# Nanobody changes against a biotin/lipoyl attachment domain

The target was the biotin/lipoyl attachment domain-containing protein from an unclassified Candidatus Arthromitus.

Target sequence: MKVYRIKVNGKVYEVEVELVENKDGNLTETPNKESHVPNVIERDKSEGNGENVKAPMQGSILSIKVSKGDRVLKGDTLLVLEAMKMENEILAPVSGMVSDIFVSEGKSVNNEDVLLVIS

Starting nanobody, numbered sequentially along the chain: QVQLVESGGGLVQPGGSLRLSCAASGFTSDYYQWSWVRQAPGEGFEWVSSIFWDGRIRDGDSAKGRFTTSRDDAKNTLYLQMSNLQPEDTGVYYCATLGLTPDYGNYFSWGQGTQVTVSS

Here is the predicted structure of the unmutated complex.
């Protein structure tokens, strides 16, 4: 069972999808391969929201290491989340540009809250 | 999905030693930080130590000089060797991972904990 990110009407959702057999199972897997992007193929066409970076647990924002407009590489530290008295570095899941930041230092967050967007 | 199972806790006298284990399964190659955290009765959590994907170890104040964190990559197991235990070390010890996966992004998981009691 896989979890996909799907954008509907400008809003990104994560859904759990069960594979269903149908006649299109291998429709056009041409050698071009491509690789579809890491997220769901469904709607990834140059949408302005980009990739949401979510809090992996409840905690408080201890520091933010990036600013809107910064370019980051996958694996770069974006911010530090304090939870369970640990400093937890939240890493960029993809390379790109920080297009929006929704949190500030000192703010409490819940699991799955969107912290920032990379596009 | 990462699953973490702690073991090795128990009752020990002051000055004694215990070795805790945390066995991991699932997306263990995705983690970049693997930690021990403890919680004393009636208190908040306290960070004990962390080991990183590159082998660096960072210890919290309570662990320095007494506790040693290590891992066995072949067994996907994190260890905490505790020595010279004192009553204030009593608590539930949890292991936790922070990882990065293509499907979930940053991912935090922790186990059920193992009880350590230091009492004469």
């Amino acid at each position: 069972m896989k979890v996909y990110r799907i954008k509907v009407n400008g809003k990104v959702y994560e859904v759990e999808v069960e594979l269903v057999e149908n006649k299109d199972g291998n429709l056009t897997e041409t050698p071009n391969k491509e690789s579809h992007v890491p997220n769901v193929i469904e709607r990834d066409k140059s949408e302005g929201n980009g990739e949401n970076v979510k809090a992996p647990m409840q905690g408080s924002i201890l520091s933010i290491k990036v600013s809107k407009g910064d370019r980051v590489l996958k694996g770069d530290t974006l911010l530090v989340l304090e939870a369970m008295k640990m400093e937890n570095e939240i890493l960029a899941p993809v390379s790109g540009m920080v297009s929006d930041i929704f949190v500030s230092e000192g703010k409490s967050v819940n699991n799955e809250d969107v912290l920032l967007v990379i596009s | 999905q990462v699953q973490l199972v702690e073991s090795g806790g128990g009752l020990v006298q002051p000055g004694g030693s215990l070795r805790l284990s945390c066995a991991a399964s699932g997306f263990t190659s995705d983690y970049y930080q693997w930690s021990w955290v403890r919680q004393a009765p009636g208190e908040g959590f306290e960070w004990v130590s962390s080991i990183f994907w590159d082998g660096r170890i960072r210890d919290g104040d309570s662990a320095k000089g007494r506790f040693t964190t290590s891992r066995d990559d072949a067994k996907n197991t994190l260890y905490l060797q505790m020595s010279n235990l004192q009553p204030e070390d009593t608590g539930v010890y949890y292991c936790a991972t922070l990882g990065l996966t293509p499907d979930y992004g940053n991912y935090f998981s922790w186990g059920q904990g193992t009880q350590v009691t230091v009492s004469s």

All structures here were computed, and binding was judged from those models and how well their interfaces scored, not measured at the bench.

## F52Y

Tagged F52Y, the binder was predicted to bind the target more readily. F52, in CDR2, made no steady contact with the target. In the mutant, Y52 made a side-chain H-bond to the backbone of target E87 and packed against target E89. The pose also shifted: binder Q33 gained an H-bond to target N88, and binder R58 a salt bridge with target E87. The added hydroxyl probably helped, since it let an aromatic side chain also make a polar contact. F52Y became the current lead.

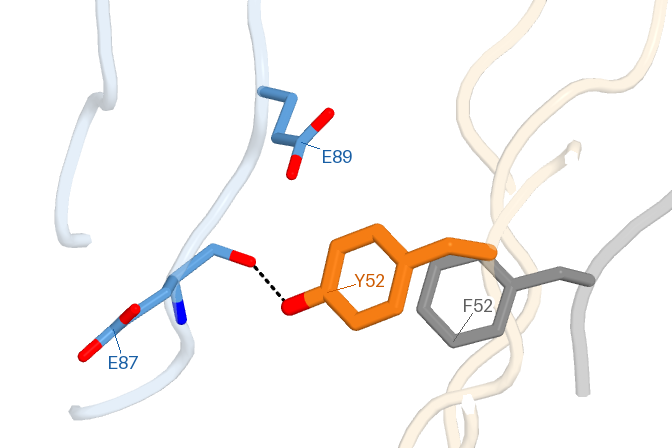
Close-up of F52Y, with the old side chain in gray, the new one in orange and target residues E87 and E89 in blue. Dashes in these pictures mark polar contacts in a single prediction; the text follows the consensus of the predictions, so the two can differ.

## Q33Y + Y107I

In terms of binding the target, this pair presumably made the binder far inferior to the current lead. Q33, in CDR1, had made side-chain H-bonds to the backbone of target E87 and E89 and another to target N88. Y107, in CDR3, had only grazed target P56. The mutant's placement could not be modelled reliably, so its new contacts are unknown. Losing the amide of Q33 may have been costly, but the two changes were not separated here. The lead stayed as it was.

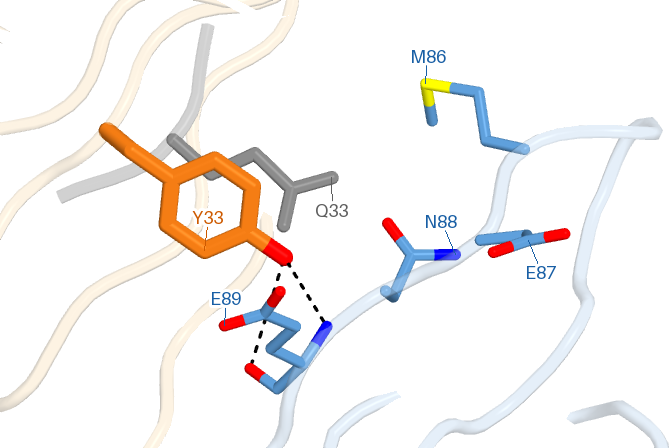
Close-up of Q33Y, with target residues M86, E87, N88 and E89.

## W53Y + Y104R

Were the binder to take on these two changes, the predicted result would be essentially no change in binding. W53, in CDR2, had brushed target E89, and Y53 made no steady contact. Y104, in CDR3, touched nothing on the target, and neither did R104. Binder Y52 lost its H-bond to the backbone of target E87 but kept its packing on E89, which may be why the loss cost so little. The mutant was not carried forward.

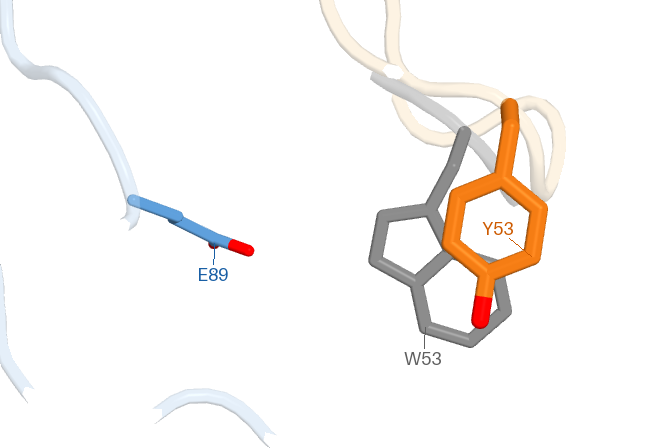
Close-up of W53Y, with target residue E89.

## R56K

When R56K was introduced into the current lead, predicted binding declined. R56, in CDR2, had formed a salt bridge with target E89; K56 made no steady contact. The pose shifted, and binder Q33 lost its H-bond to the backbone of E89, while Y52 lost both its H-bond to E87 and its packing on E89. Lysine keeps the positive charge, so charge alone did not preserve this contact; arginine's larger charged group may suit the site better. The lead was unchanged.

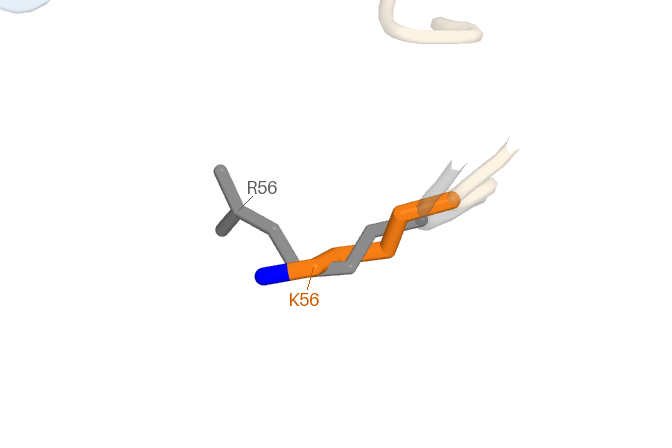
Close-up of R56K, the old binder laid onto the new pose, with no target residue close enough to be drawn.

## Y32E

Tagged Y32E, the binder was predicted to bind the target about as before. Y32, in CDR1, had made a side-chain H-bond to the backbone of target E89 and packed on target E89 and L91. E32 made none of these contacts, and binder Q33 and Y52 each lost an H-bond. An acid near target E89 would be expected to suffer repulsion. However, the pose shifted, bringing binder Y31 onto target G75 and binder A96 onto target M86, which may have offset the losses. The lead stayed in place.

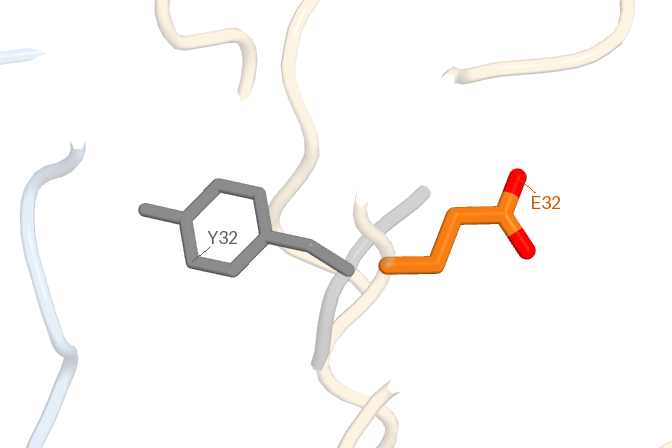
Close-up of Y32E, the old binder laid onto the new pose, with no target residue close enough to be drawn.

## R58K

In terms of binding the target, R58K presumably left the binder on par with the current lead. R58, at the CDR2 end of the interface, had formed a salt bridge with target E87, and K58 formed one too. The pose shifted and binder Y32 lost its packing on target E89, with little predicted effect. The retained positive charge offers a simple reason for the near-tie. The change was not adopted.

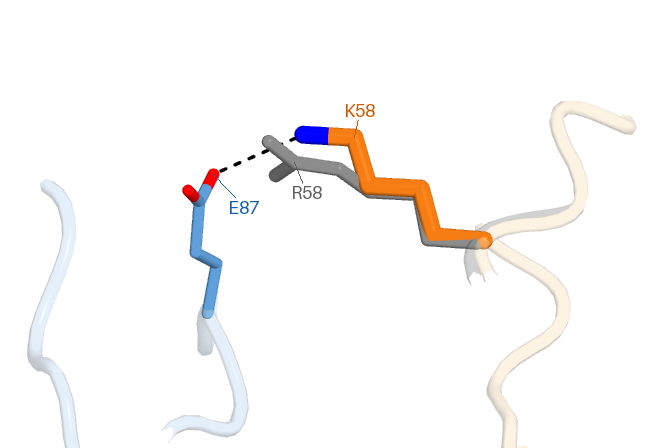
Close-up of R58K, the old binder laid onto the new pose, with target residue E87.

## R58N

Were the binder to take on R58N, the predicted result would be a loss of binding. At the same CDR2 position, N58 made no steady contact, so the salt bridge to target E87 was gone, and the pose shifted. Asparagine is polar but uncharged, and shorter than arginine or lysine. Taken with R58K, this suggests that a positive charge is useful opposite E87. The lead remained unchanged.

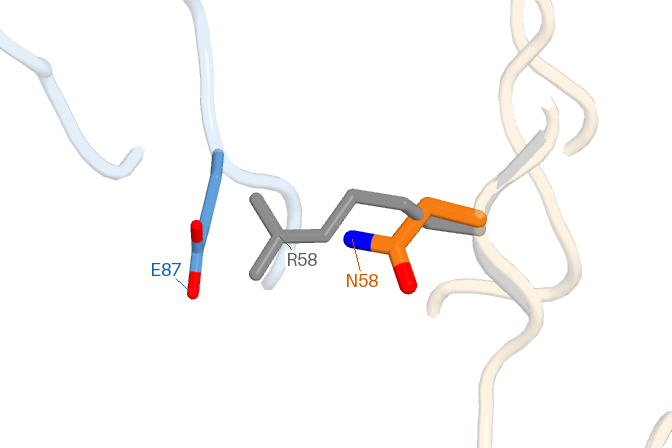
Close-up of R58N, with target residue E87.

## Y52Q + F108M

When this pair was introduced into the current lead, predicted binding declined. In CDR2, Q52 made neither the H-bond to E87 nor the packing on E89 that Y52 had provided. In CDR3, F108 had packed on target P56, M57, M84 and M86, while M108 kept only M57. Binder Q33 also lost its H-bonds to the backbone of E87 and E89. The loss of aromatic surface at both positions may have contributed, but the pair does not show which change mattered more. The lead was kept.

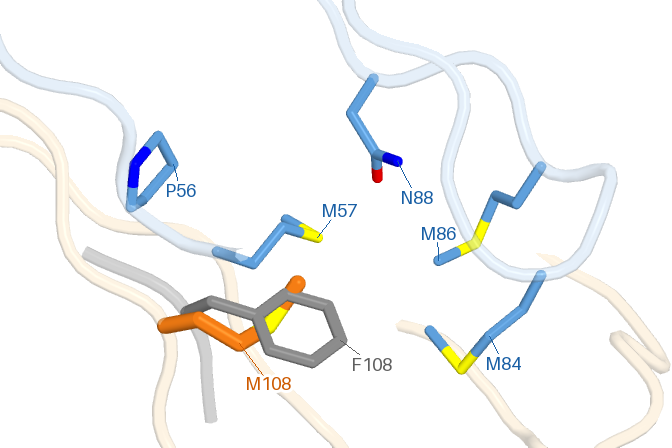
Close-up of F108M, with target residues P56, M57, M84, M86 and N88.

## L100K

Tagged L100K, the binder was predicted to bind the target far less readily. L100, in CDR3, had packed on target L91 and P93. No dependable placement emerged for the mutant, so what K100 would touch is unknown. The likely problem is putting a charged side chain where a greasy one had met a nonpolar patch. The lead did not change.

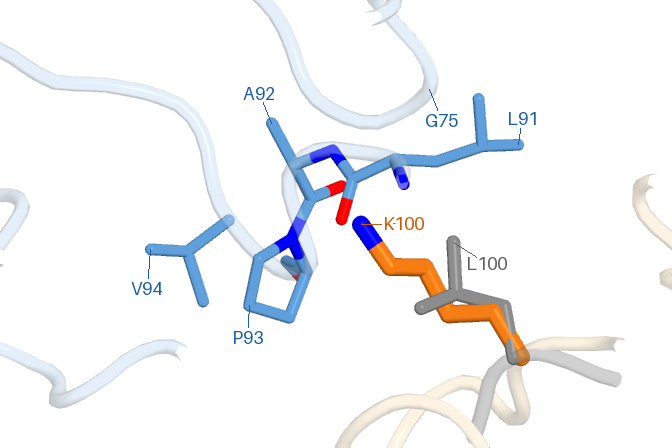
Close-up of L100K, laid onto the earlier design's pose, with target residues G75, L91, A92, P93 and V94.

## R58H + N106L

In terms of binding the target, this pair presumably made the binder far inferior to the current lead. R58 had held its salt bridge with target E87. N106, in CDR3, had packed on target P56 and I90 and made a side-chain H-bond to the backbone of L91. The mutant's pose was too uncertain to read. Leucine cannot replace the side-chain H-bond of N106, and histidine is a weaker source of positive charge than arginine, but the shares of blame remain unresolved. The lead stood.

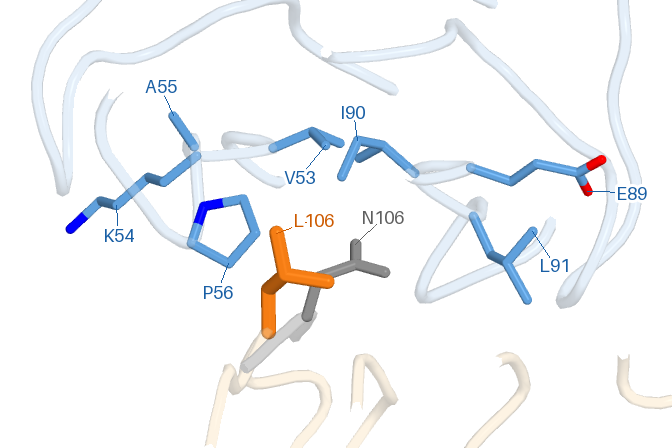
Close-up of N106L, laid onto the earlier design's pose, with target residues V53, K54, A55, P56, E89, I90 and L91.

## L100Y

Were the binder to take on L100Y, the predicted result would be a loss of binding. Y100 kept the packing on target P93 and gained an H-bond to target E51, but lost L91. The pose shifted, costing binder Y32 its H-bond and packing at E89, and binder N106 its packing on I90. The bulkier ring may fit only by displacing these neighbors. The lead was retained.

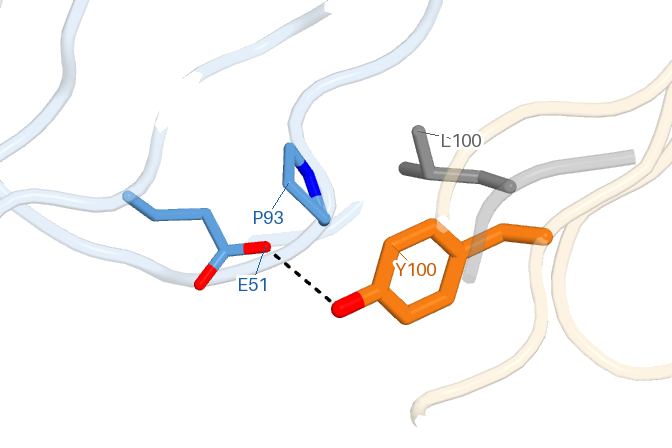
Close-up of L100Y, the old binder laid onto the new pose, with target residues E51 and P93.

## Q33L

When Q33L was introduced into the current lead, predicted binding declined sharply. Q33 had made side-chain H-bonds to the backbone of target E87 and E89 and to N88. The mutant had no trustworthy pose, but leucine's side chain cannot form H-bonds at all. As a single change, this supports a real role for the Q33 amide, which the earlier Q33Y pair could only suggest. The lead was unaltered.

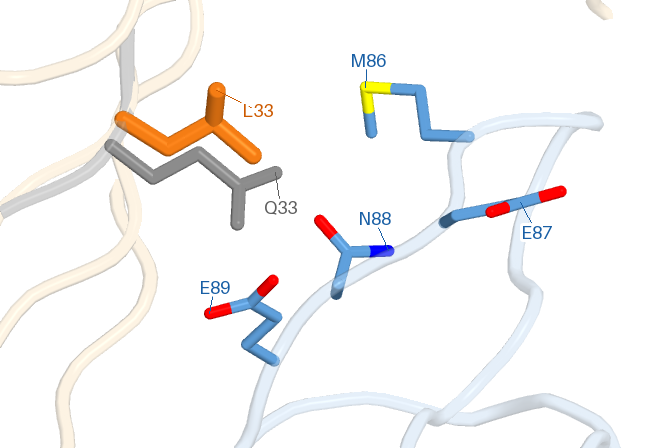
Close-up of Q33L, with target residues M86, E87, N88 and E89.

## W53K

Tagged W53K, the binder was predicted to bind the target far more readily. W53, in CDR2, had only skimmed target E89. K53 made side-chain H-bonds to the backbone of target G75 and to T77, and packed on target L91. Binder Y32 lost its packing on E89, while A96 gained packing on M86. Lysine's long chain with a polar end probably suited this mixed surface. The mutant became the current lead.

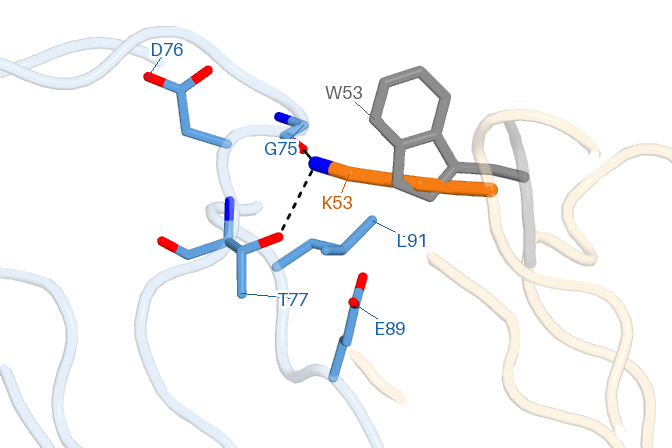
Close-up of W53K, with target residues G75, D76, T77, E89 and L91.

## Y31I + F108L

In terms of binding the target, this pair presumably made the binder superior to the current lead. Y31, in CDR1, made no steady contact, and nor did I31. In CDR3, F108 had packed on P56, M57, M84 and M86, while L108 kept only M57. Elsewhere, binder Y32 regained packing on E89 and L98 gained packing on M57, though W47 and A96 each lost a contact. The contacts do not clearly explain the gain, nor which change produced it. Both were carried forward in the new lead.

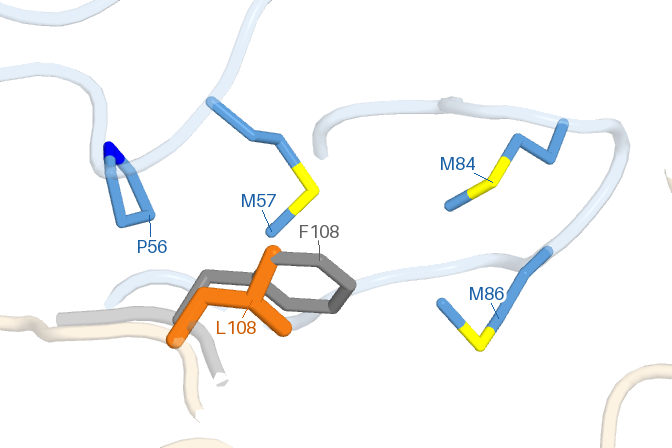
Close-up of F108L, with target residues P56, M57, M84 and M86.

## Y52I

Were the binder to take on Y52I, the predicted result would be a loss of binding. Y52 had made its H-bond to the backbone of E87 and packed on E87 and E89; I52 made no steady contact. Binder Q33 lost its H-bonds to the backbone of E87 and E89, and K53 its H-bond to G75. Isoleucine has neither a ring nor a polar group, a likely reason for the drop. The lead held.

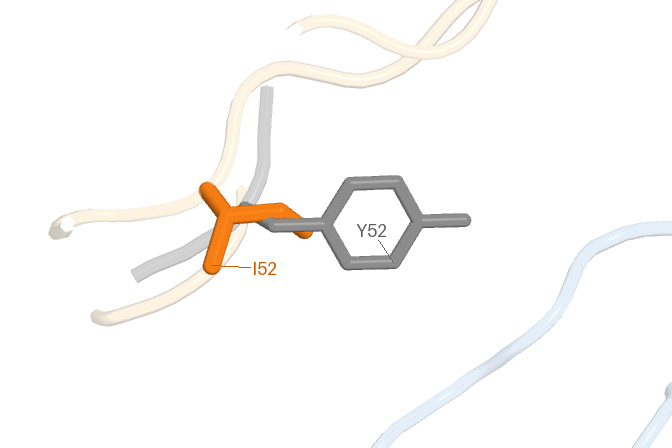
Close-up of Y52I, the old binder laid onto the new pose, with no target residue close enough to be drawn.

## L98T + L108F

When this pair was introduced into the current lead, predicted binding declined sharply. In CDR3, L98 had packed on P56, M57 and N88, and T98 kept only N88. F108 recovered packing on P56, M57, M84 and M86, yet binder Q33 lost its H-bond to N88 and Y52 its H-bond to E87. The smaller, more polar threonine may have weakened the nonpolar contact, but the pair leaves this unproven. The lead was kept.

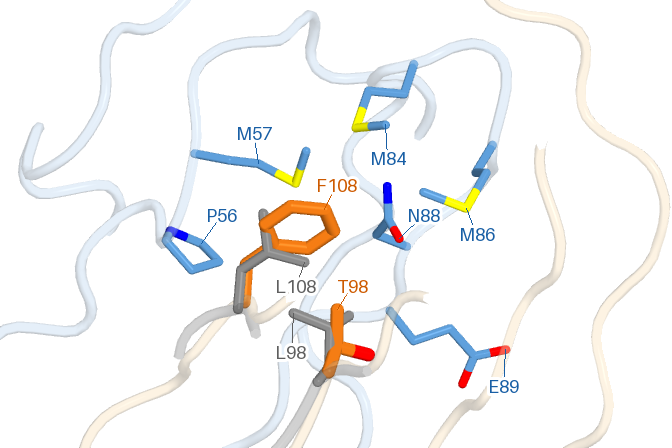
Close-up of L98T and L108F, with target residues P56, M57, M84, M86, N88 and E89.

## S29R

Tagged S29R, the binder was predicted to bind the target about as before. Neither S29, in CDR1, nor R29 made a steady contact with the target, which fits the lack of effect. The lead was unchanged.

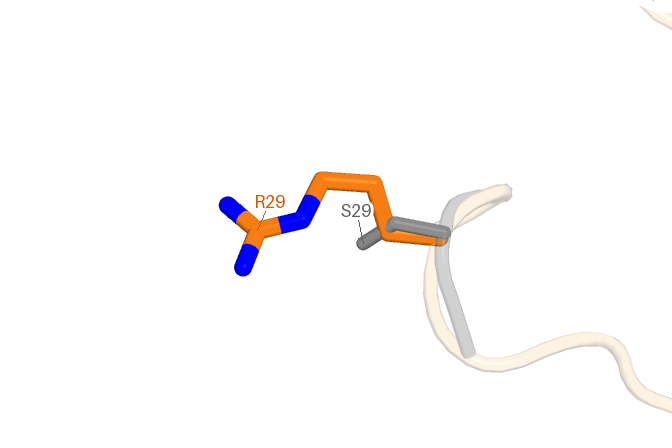
Close-up of S29R, the old binder laid onto the new pose, with no target residue close enough to be drawn.

## Y52R + K53T

In terms of binding the target, this pair presumably made the binder inferior to the current lead. In CDR2, R52 gained a salt bridge with E89 but lost the H-bond and packing of Y52. T53 lost K53's H-bond to G75 and packing on L91, perhaps because it is shorter. Binder Q33 also lost its backbone-directed H-bonds to E87 and E89. One new salt bridge apparently did not compensate. The lead remained.

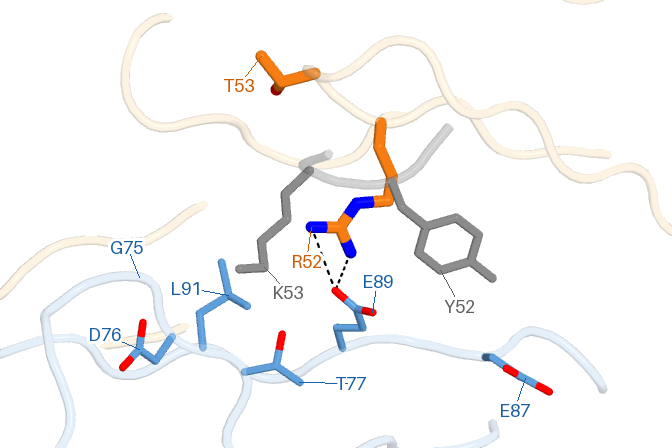
Close-up of Y52R and K53T, with target residues G75, D76, T77, E87, E89 and L91.

## Y52T + L98V

Were the binder to take on these changes, the predicted result would be a large loss of binding. T52 made none of Y52's contacts with E87 and E89. In CDR3, V98 kept N88 but lost P56 and M57. Binder K53 lost its contacts with G75 and L91, and L100 its packing on A92. Both new side chains are smaller, which may explain the lost packing, though their separate effects are unknown. The lead was not replaced.

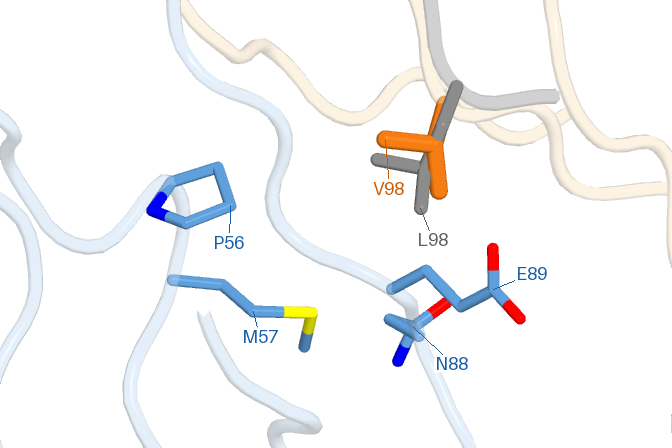
Close-up of L98V, with target residues P56, M57, N88 and E89.

## The final design

The overall best was the lead carrying F52Y + W53K + Y31I + F108L, predicted to bind far better than the starting nanobody.

Final nanobody sequence: QVQLVESGGGLVQPGGSLRLSCAASGFTSDIYQWSWVRQAPGEGFEWVSSIYKDGRIRDGDSAKGRFTTSRDDAKNTLYLQMSNLQPEDTGVYYCATLGLTPDYGNYLSWGQGTQVTVSS

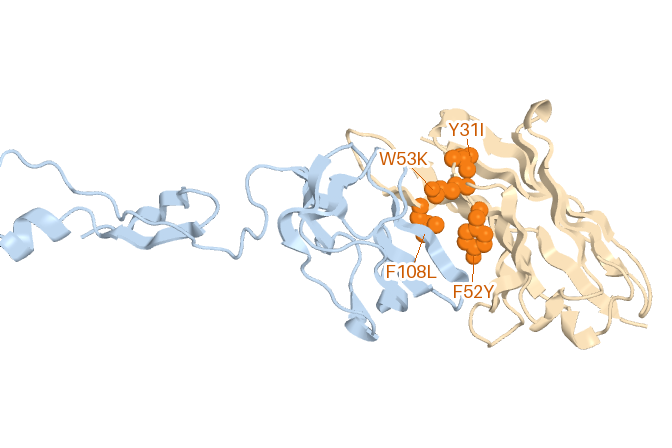
The whole final complex, with the target in pale blue, the binder in pale orange and the side chains that differ from the start as orange spheres.

## What this target wants from a binder

The predictions favor a polar CDR1 and CDR2 surface facing target E87 to E89. Q33 is best kept: its amide reaches the backbone of E87 and E89 as well as N88, and leucine was predicted to be far worse. At position 52, tyrosine was favored over phenylalanine and isoleucine; the paired glutamine, arginine and threonine mutants also fell short. Its H-bond alone may not be decisive, since some mutants lost it without a clear decline.

Positive charge is favored at 58, where arginine and lysine were nearly equal and asparagine was worse. At 56, arginine was preferred to lysine. At 53, lysine was strongly favored over tryptophan, apparently by reaching G75, T77 and L91.

CDR3 needs nonpolar packing. L100 suits L91 and P93 better than lysine or tyrosine. Keeping L98 against P56 and M57 is sensible, though its replacements were tried only in pairs. Leucine at 108 belongs to the best design, but its own contribution is unresolved, as is the value of N106. Y32 tolerated glutamate only with a shifted pose, so its contacts look replaceable.

The main things to avoid are charge at L100, loss of the Q33 amide, and loss of positive charge at R58.